# Reading a nanobody interface with HicA

The target is HicA, the toxin of a toxin-antitoxin system, from Lachnospiraceae. The site is mostly helical, with an adjoining loop, and mixes nonpolar and charged side chains.

Target sequence: MPKKKDLIEKLFRKPYPRNFTTRELDTLMGKCNCVKFQGGRGSGIGYRHTITGRQVQFDGPHPGNELYRDMVDRIKNFIIEIDEKE

Starting nanobody: QVQLQESGGGLVQAGGSLRLSCVASGRISDNIIMVWFRQAPGKERKFVAAIFRDSTHYAESVKGRFTISRDNAKNTVHLQMNSLKPEDTAVYYCHSLYLRDDPSYWGKGTQVTVSS

A model of the two together, with the target as the first chain:
């Protein structure tokens, strides 16, 4: 299993990671004390930080299993912000 | 244990530039994300910029105007702030974010005031 450090390194690759998968995201978020939840329409995904209660949620379809660039940016913001609040 | 000390803040006219520095007392390892936050009076701290190894990430409000950089030889992180606006007025904090269970560290902050 990839370590948290390796997933963060991949998430921060310049200019963006080519193929950061939703499986890798699930693993990273688990290592950050987050729980996954399903979005309101059943097709979206979200993560809730168990300590602070902060959430990030992505709507809509997932035709591939890879993160879009805006999702990568939002995950970076989220990881930084939950650490700030812990 | 790492201690962080910011410097370089001051009063500047809109459109001007400032360069902030954050010096760490201990070695900054490759496993640490260094982050600048800012806090305007009565507001929550907001993310500004982050650097992890050679990778940088910026808040949308500062992208293209601010540049974060790291000088590993001096254990220093910089924030070059160009095209400053009154909305950039805040106390700027340097923050170390460990990717493990180690504690995070904060600096004491440096005031940046941008006059119109």
């Amino acid at each position: 299993m990839p370590k948290k450090k390796d997933l963060i390194e991949k998430l921060f690759r310049k200019p963006y990671p080519r193929n950061f998968t939703t499986r890798e995201l699930d693993t990273l978020m688990g290592k950050c004390n987050c729980v996954k939840f399903q979005g309101g329409r059943g097709s979206g995904i979200g993560y809730r930080h168990t300590i602070t209660g902060r959430q990030v949620q992505f709507d809509g379809p997932h035709p591939g299993n890879e993160l879009y660039r805006d999702m990568v940016d939002r995950i970076k913001n989220f990881i930084i912000e939950i650490d700030e609040k812990e | 244990q790492v201690q962080l000390q910011e410097s370089g803040g001051g009063l500047v006219q809109a459109g001007g530039s400032l360069r902030l520095s954050c010096v760490a007392s201990g070695r900054i390892s490759d496993n640490i994300i260094m982050v600048w936050f800012r806090q305007a009076p009565g507001k929550e701290r907001k993310f500004v910029a982050a650097i992890f190894r050679d990778s940088t990430h910026y808040a949308e409000s500062v992208k293209g105007r601010f540049t974060i950089s790291r000088d590993n030889a001096k254990n220093t992180v910089h924030l070059q702030m160009n095209s400053l606006k009154p909305e950039d007025t805040a106390v700027y904090y340097c923050h170390s974010l460990y990717l493990r269970d180690d504690p995070s560290y904060w600096g004491k902050g440096t005031q940046v005031t941008v006059s119109s």

All structures and binding changes here come from computation, and none has been checked by experiment. Each mutant is compared with the template, the best design so far. Numbering runs sequentially along each chain rather than following an antibody scheme. Residues belong to the nanobody unless identified as the target's.

## 1. F52H

Suppose F52H is introduced: what happens to binding? Predicted binding falls sharply. F52, in CDR2, rests against target E9 and F12, while the mutant has no reliable pose. Histidine may be too polar beside the target's aromatic ring.

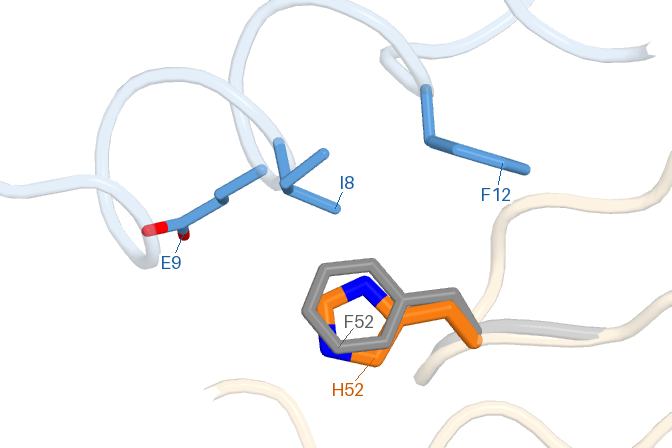
F52H laid onto the template's pose near target I8, E9 and F12, with the old side chain gray, the new one orange and target residues blue. In every panel, a dashed line is a polar contact in that particular model; the text counts only contacts that most of the models share.

## 2. F52V, R53M and L99F

Would the nanobody bind better or worse after F52V, R53M and L99F? Much worse, the prediction says. These alter the contact with target F12, remove R53's salt bridge to target E9, and enlarge a CDR3 side chain against target K5 and I8. No dependable pose emerges, and the blame cannot be divided.

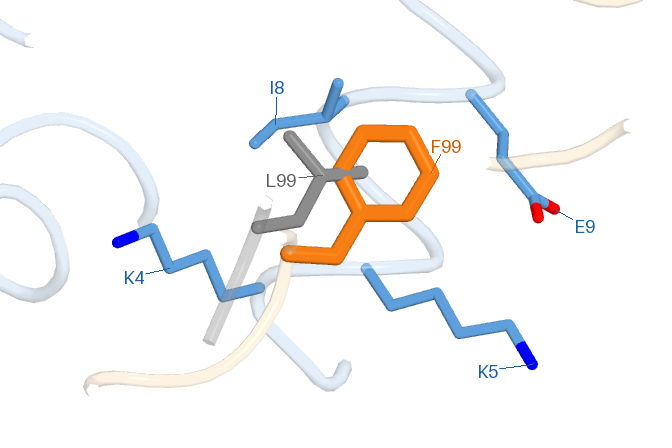
L99F with target K4, K5, I8 and E9.

## 3. D54R

Should D54R be considered a gain-of-binding mutation? No, it is computed to be neutral. Both side chains only graze target K14, which may explain why reversing this CDR2 charge matters little.

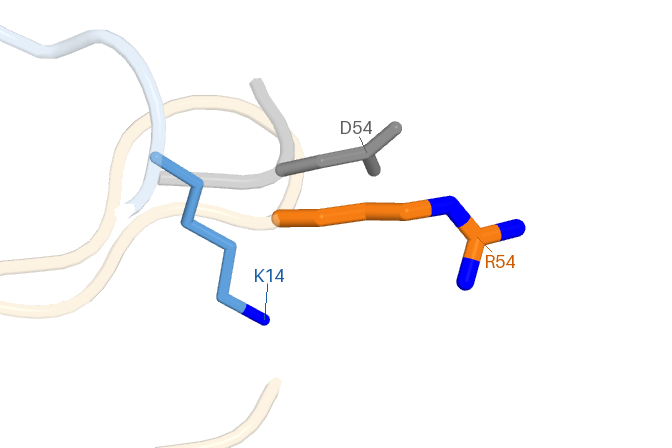
D54R with target K14.

## 4. S104G

Should we expect S104G to boost binding? No, expect little change. Glycine gives up a CDR3 hydrogen bond to target D83, so that bond appears dispensable.

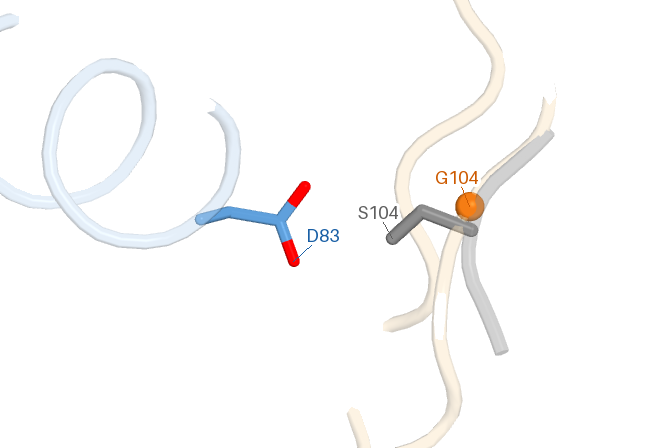
S104G with target D83.

## 5. R100D

What happens to binding with R100D? Predicted binding increases. R100, in CDR3, places a positive charge near target K5. Aspartate makes no lasting contact, so relief of repulsion is the likely benefit. R100D joins the template.

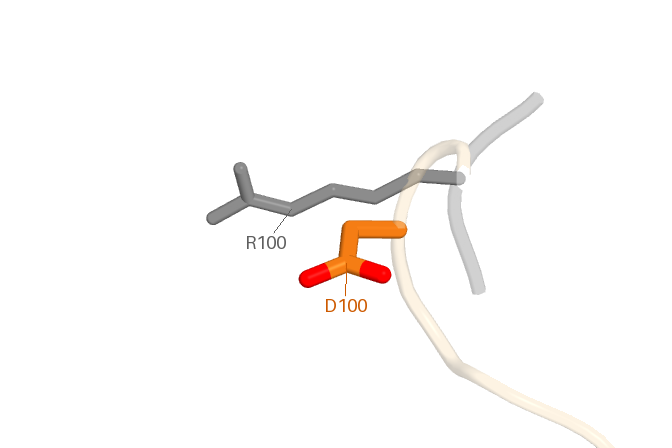
R100D, with no target residue close enough to draw.

## 6. R53A, S55V and L97R

Is binding better or worse after R53A, S55V and L97R? Far worse, as modelled, with no trustworthy pose. The mutations remove a salt bridge to target E9 and a hydrogen bond to the backbone of target F12, and replace a leucine lying against target D83 with a charged residue. Any of these could contribute.

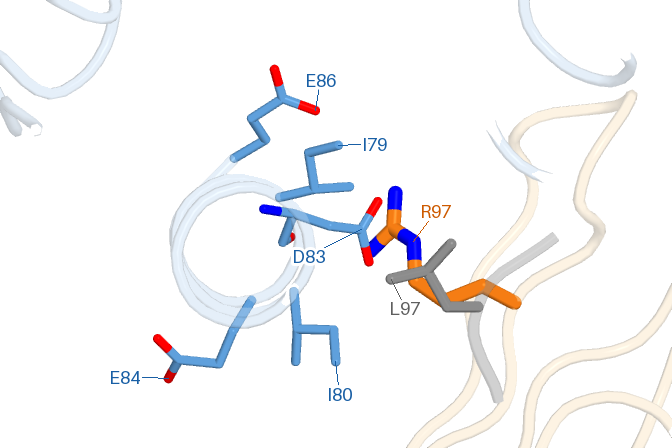
L97R laid onto the template's pose near target I79, I80, D83, E84 and E86.

## 7. S55V

Does S55V alone count as a gain of binding? No, it is predicted to lose binding. Valine touches target K14 but lacks the hydroxyl with which this CDR2 serine can bond to the backbone of target F12. The decline is smaller than in mutant 6, suggesting that the other mutations there also matter.

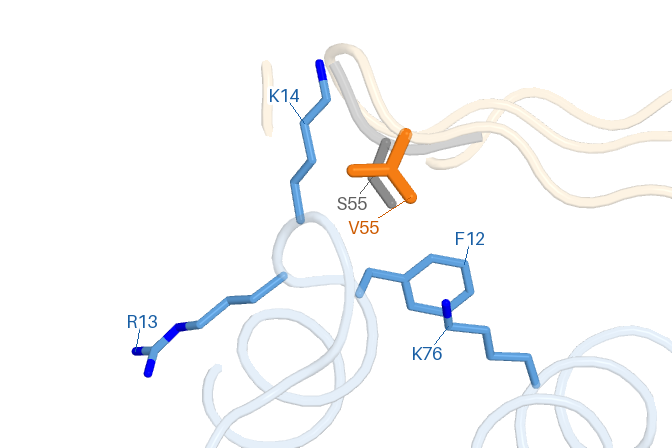
S55V with target F12, R13, K14 and K76.

## 8. S104I

Is S104I likely to boost binding? No, expect a decline. The hydrogen bond to target D83 goes, and nothing replaces it. Since glycine loses the same bond harmlessly, isoleucine's branched, nonpolar bulk is the likelier problem.

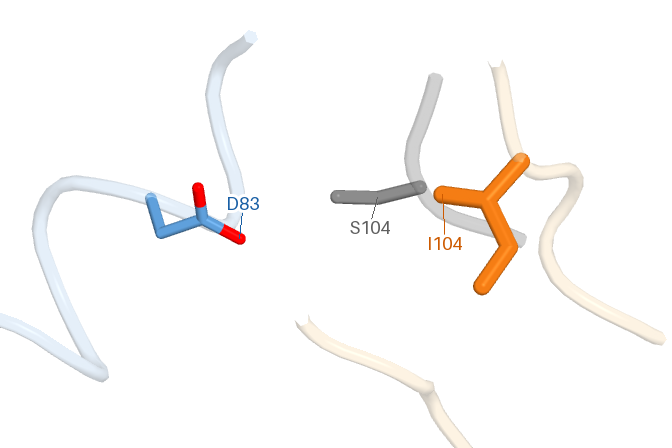
S104I with target D83.

## 9. H57Y

If H57Y is introduced, how does binding respond? It drops steeply in the prediction. H57, in CDR2, lies against target D73 and K76 and hydrogen-bonds to target N77. The mutant has no reliable pose, perhaps because the longer tyrosine cannot reproduce that fit.

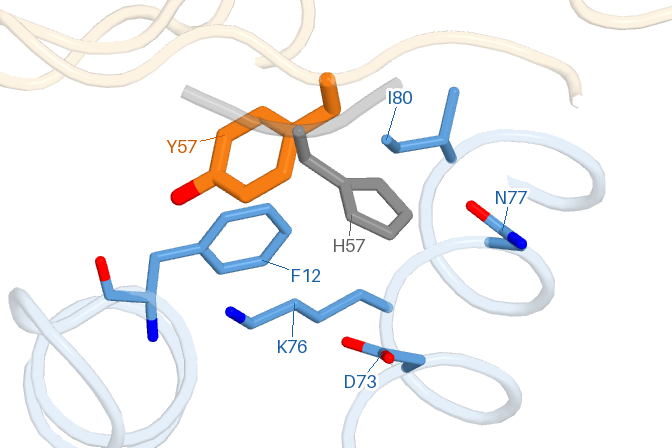
H57Y with target F12, D73, K76, N77 and I80.

## 10. N31F

With N31F in place, would the nanobody bind more tightly or less? Less tightly, according to the model. This CDR1 asparagine brushes target K5, and phenylalanine merely brushes target E9. Such faint contacts do not explain the loss.

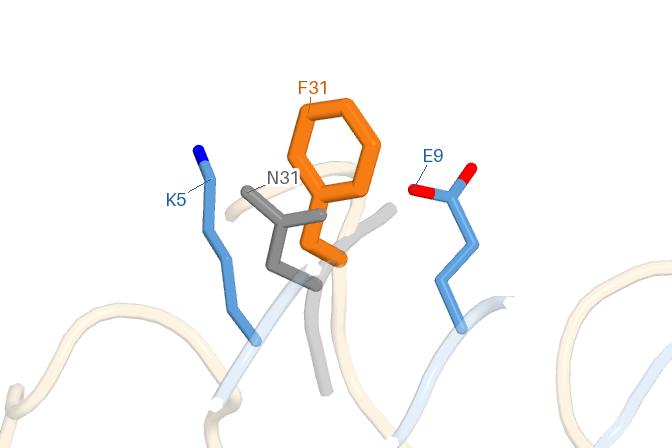
N31F with target K5 and E9.

## 11. S55K

Is S55K a gain-of-binding mutation? No, computed binding weakens. Lysine lies against target F12 and R13, and F52 picks up target I8, but the hydrogen bond to the target backbone disappears. As with valine, new packing apparently cannot replace it.

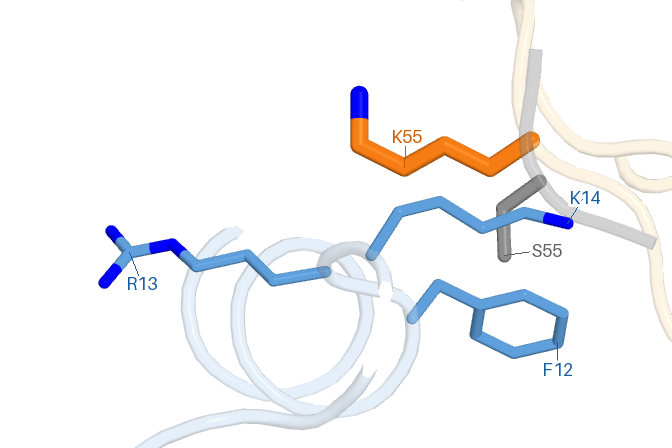
S55K with target F12, R13 and K14.

## 12. L99K

Should we expect a boost from L99K? No, a decline is predicted. Lysine keeps leucine's contact with target I8 but loses target K5, plausibly through charge repulsion. H95 and S104 also lose their hydrogen bonds to target D83.

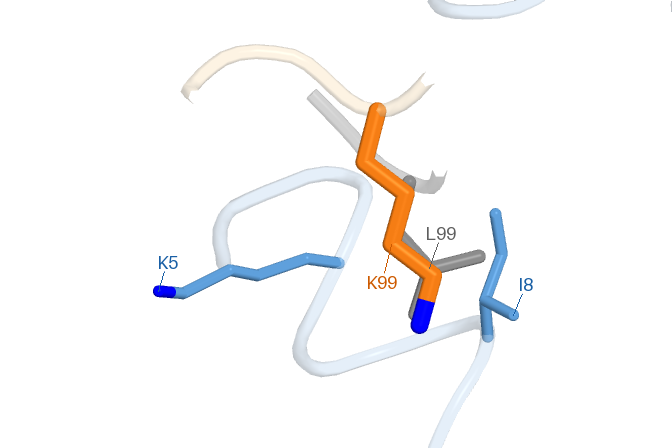
L99K with target K5 and I8.

## 13. L97M

What does L97M do to binding? Modelled binding increases. This CDR3 leucine contacts target D83, whereas methionine also reaches target I79 and I80. Its flexible, nonpolar chain seems to fit that patch better. Framework F47 gains contact with target N77, and L97M joins the template.

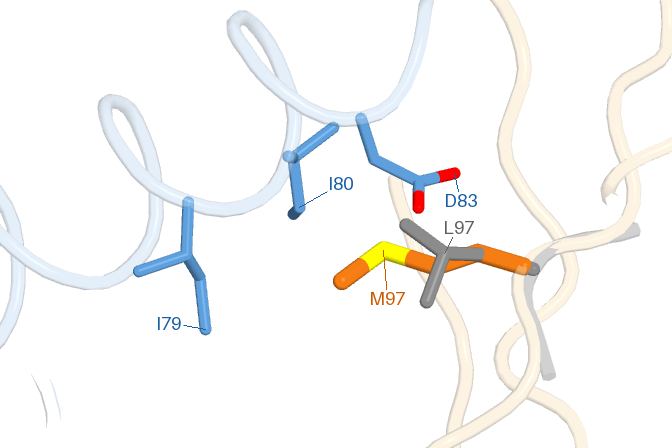
L97M with target I79, I80 and D83.

## 14. D100R

Would binding be better or worse after the reversal D100R? Worse, by prediction. Aspartate grazes target K4, arginine holds no steady contact, and neighboring D101 loses its salt bridge to target K4. As in mutant 5, the target lysines here seem to prefer negative charge nearby.

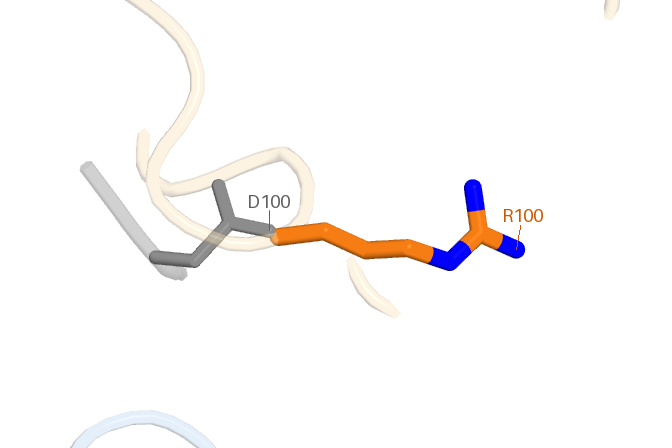
D100R, with no target residue close enough to draw.

## 15. F52L

Should F52L be considered a gain of binding? Yes, a gain is predicted. Leucine keeps contact with target F12 while releasing target E9, and framework R45 gains a salt bridge to target E84. A smaller side chain that remains nonpolar may let the nanobody settle better. F52L is carried forward.

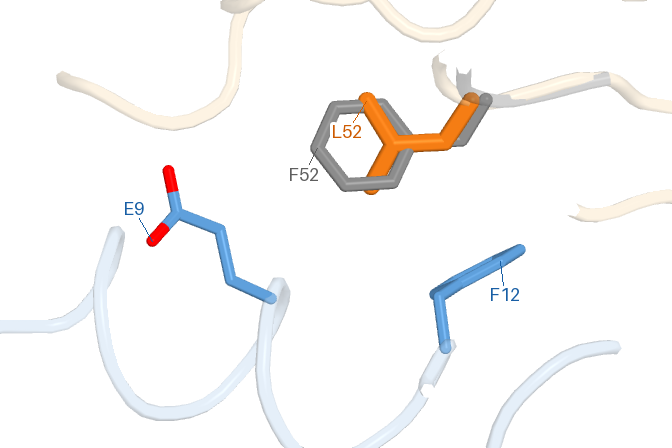
F52L with target E9 and F12.

## 16. L52K

Can we expect L52K to boost binding? No, expect a large decline. Leucine covers target F12, while the lysine mutant finds no convincing pose. Together with histidine's result, this suggests that polar groups fit poorly here.

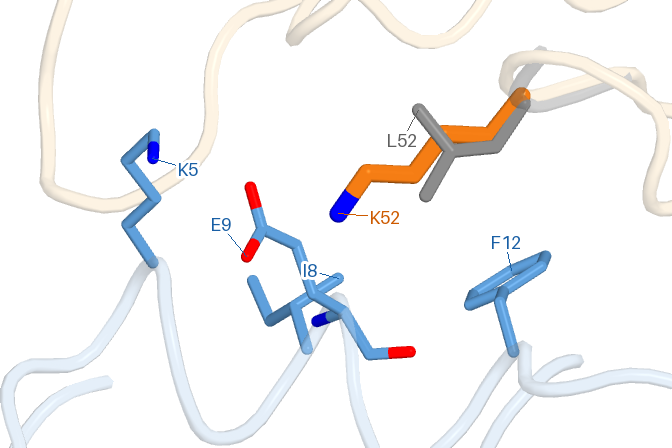
L52K laid onto the template's pose near target K5, I8, E9 and F12.

## 17. R53S, T56P and H95Y

Suppose R53S, T56P and H95Y arrive together: what happens? Predicted binding increases. In CDR3, Y95 retains histidine's hydrogen bond to target D83, adds one to that residue's backbone and rests against target E84. S53 gives up arginine's salt bridge to target E9 but also its repulsion with target K5. Position 56, in CDR2, has no lasting contact before or after.

Elsewhere, framework E44 forms a salt bridge with target K85, and L52 reaches target E9. No single mutation can take the credit, and all three join the template.

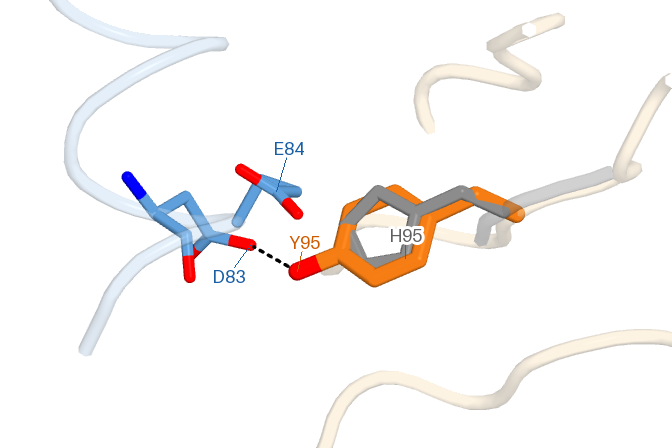
H95Y with target D83 and E84.

## 18. S55Y

Does the nanobody bind better or worse after S55Y? Worse, in the model. Tyrosine spreads across target F12, R13 and K14 but loses serine's bond to the target backbone. H57 gains contact with target F12, and K63 a salt bridge to target D73. However, D54 loses its hydrogen bond and salt bridge to target K14, and L99 leaves target E9. Again, the small serine seems the better fit.

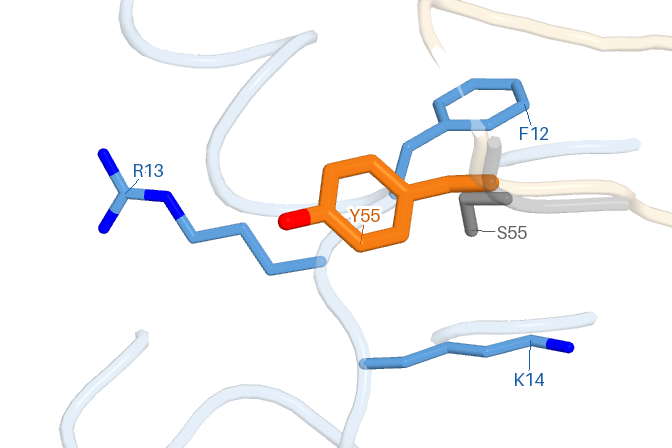
S55Y with target F12, R13 and K14.

## 19. M97D

Does M97D qualify as a gain of binding? No, it brings a large predicted loss, with no reliable pose. Methionine lies against target I79, I80 and D83. Aspartate would probably bury a charge beside the isoleucines and repel target D83.

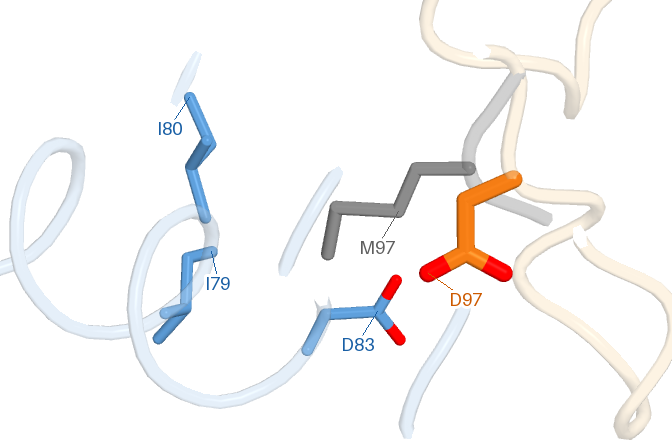
M97D laid onto the template's pose near target I79, I80 and D83.

## What this target wants

The best design is mutant 17, carrying F52L, R53S, T56P, H95Y, L97M and R100D. It is predicted to bind far better than the starting nanobody, with a confidently modelled interface.

Final sequence: QVQLQESGGGLVQAGGSLRLSCVASGRISDNIIMVWFRQAPGKERKFVAAILSDSPHYAESVKGRFTISRDNAKNTVHLQMNSLKPEDTAVYYCYSMYLDDDPSYWGKGTQVTVSS

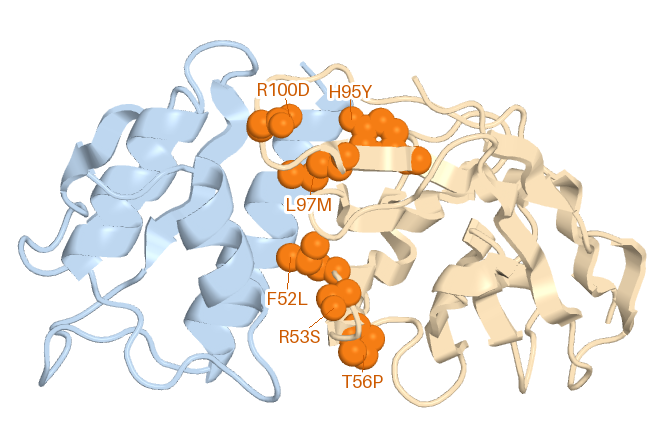
The final complex, with the target pale blue, the nanobody pale orange and side chains that differ from the start as orange spheres.

The predictions favor nonpolar cover for two target patches. I33 and L52 meet target F12, with L99 on nearby target I8. V35, F37, F47 and M97 gather around target I80. Leucine is the best residue tested at 52, and methionine at 97.

Around these patches, the models favor well-placed polar groups: serine at 55 for the backbone of target F12, histidine at 57 for target N77 and, as part of a combined change, tyrosine at 95 for target D83. Aspartate at 100 suits the region near target K4 and K5. Salt bridges complete the rim, linking D54 to target K14, E44 to target R54 and K85, and R45 to target E84.

The predictions argue against histidine or lysine at 52, aspartate at 97, positive charge at 99 or 100, and the bulkier replacements tried at 31, 55, 57 and 104.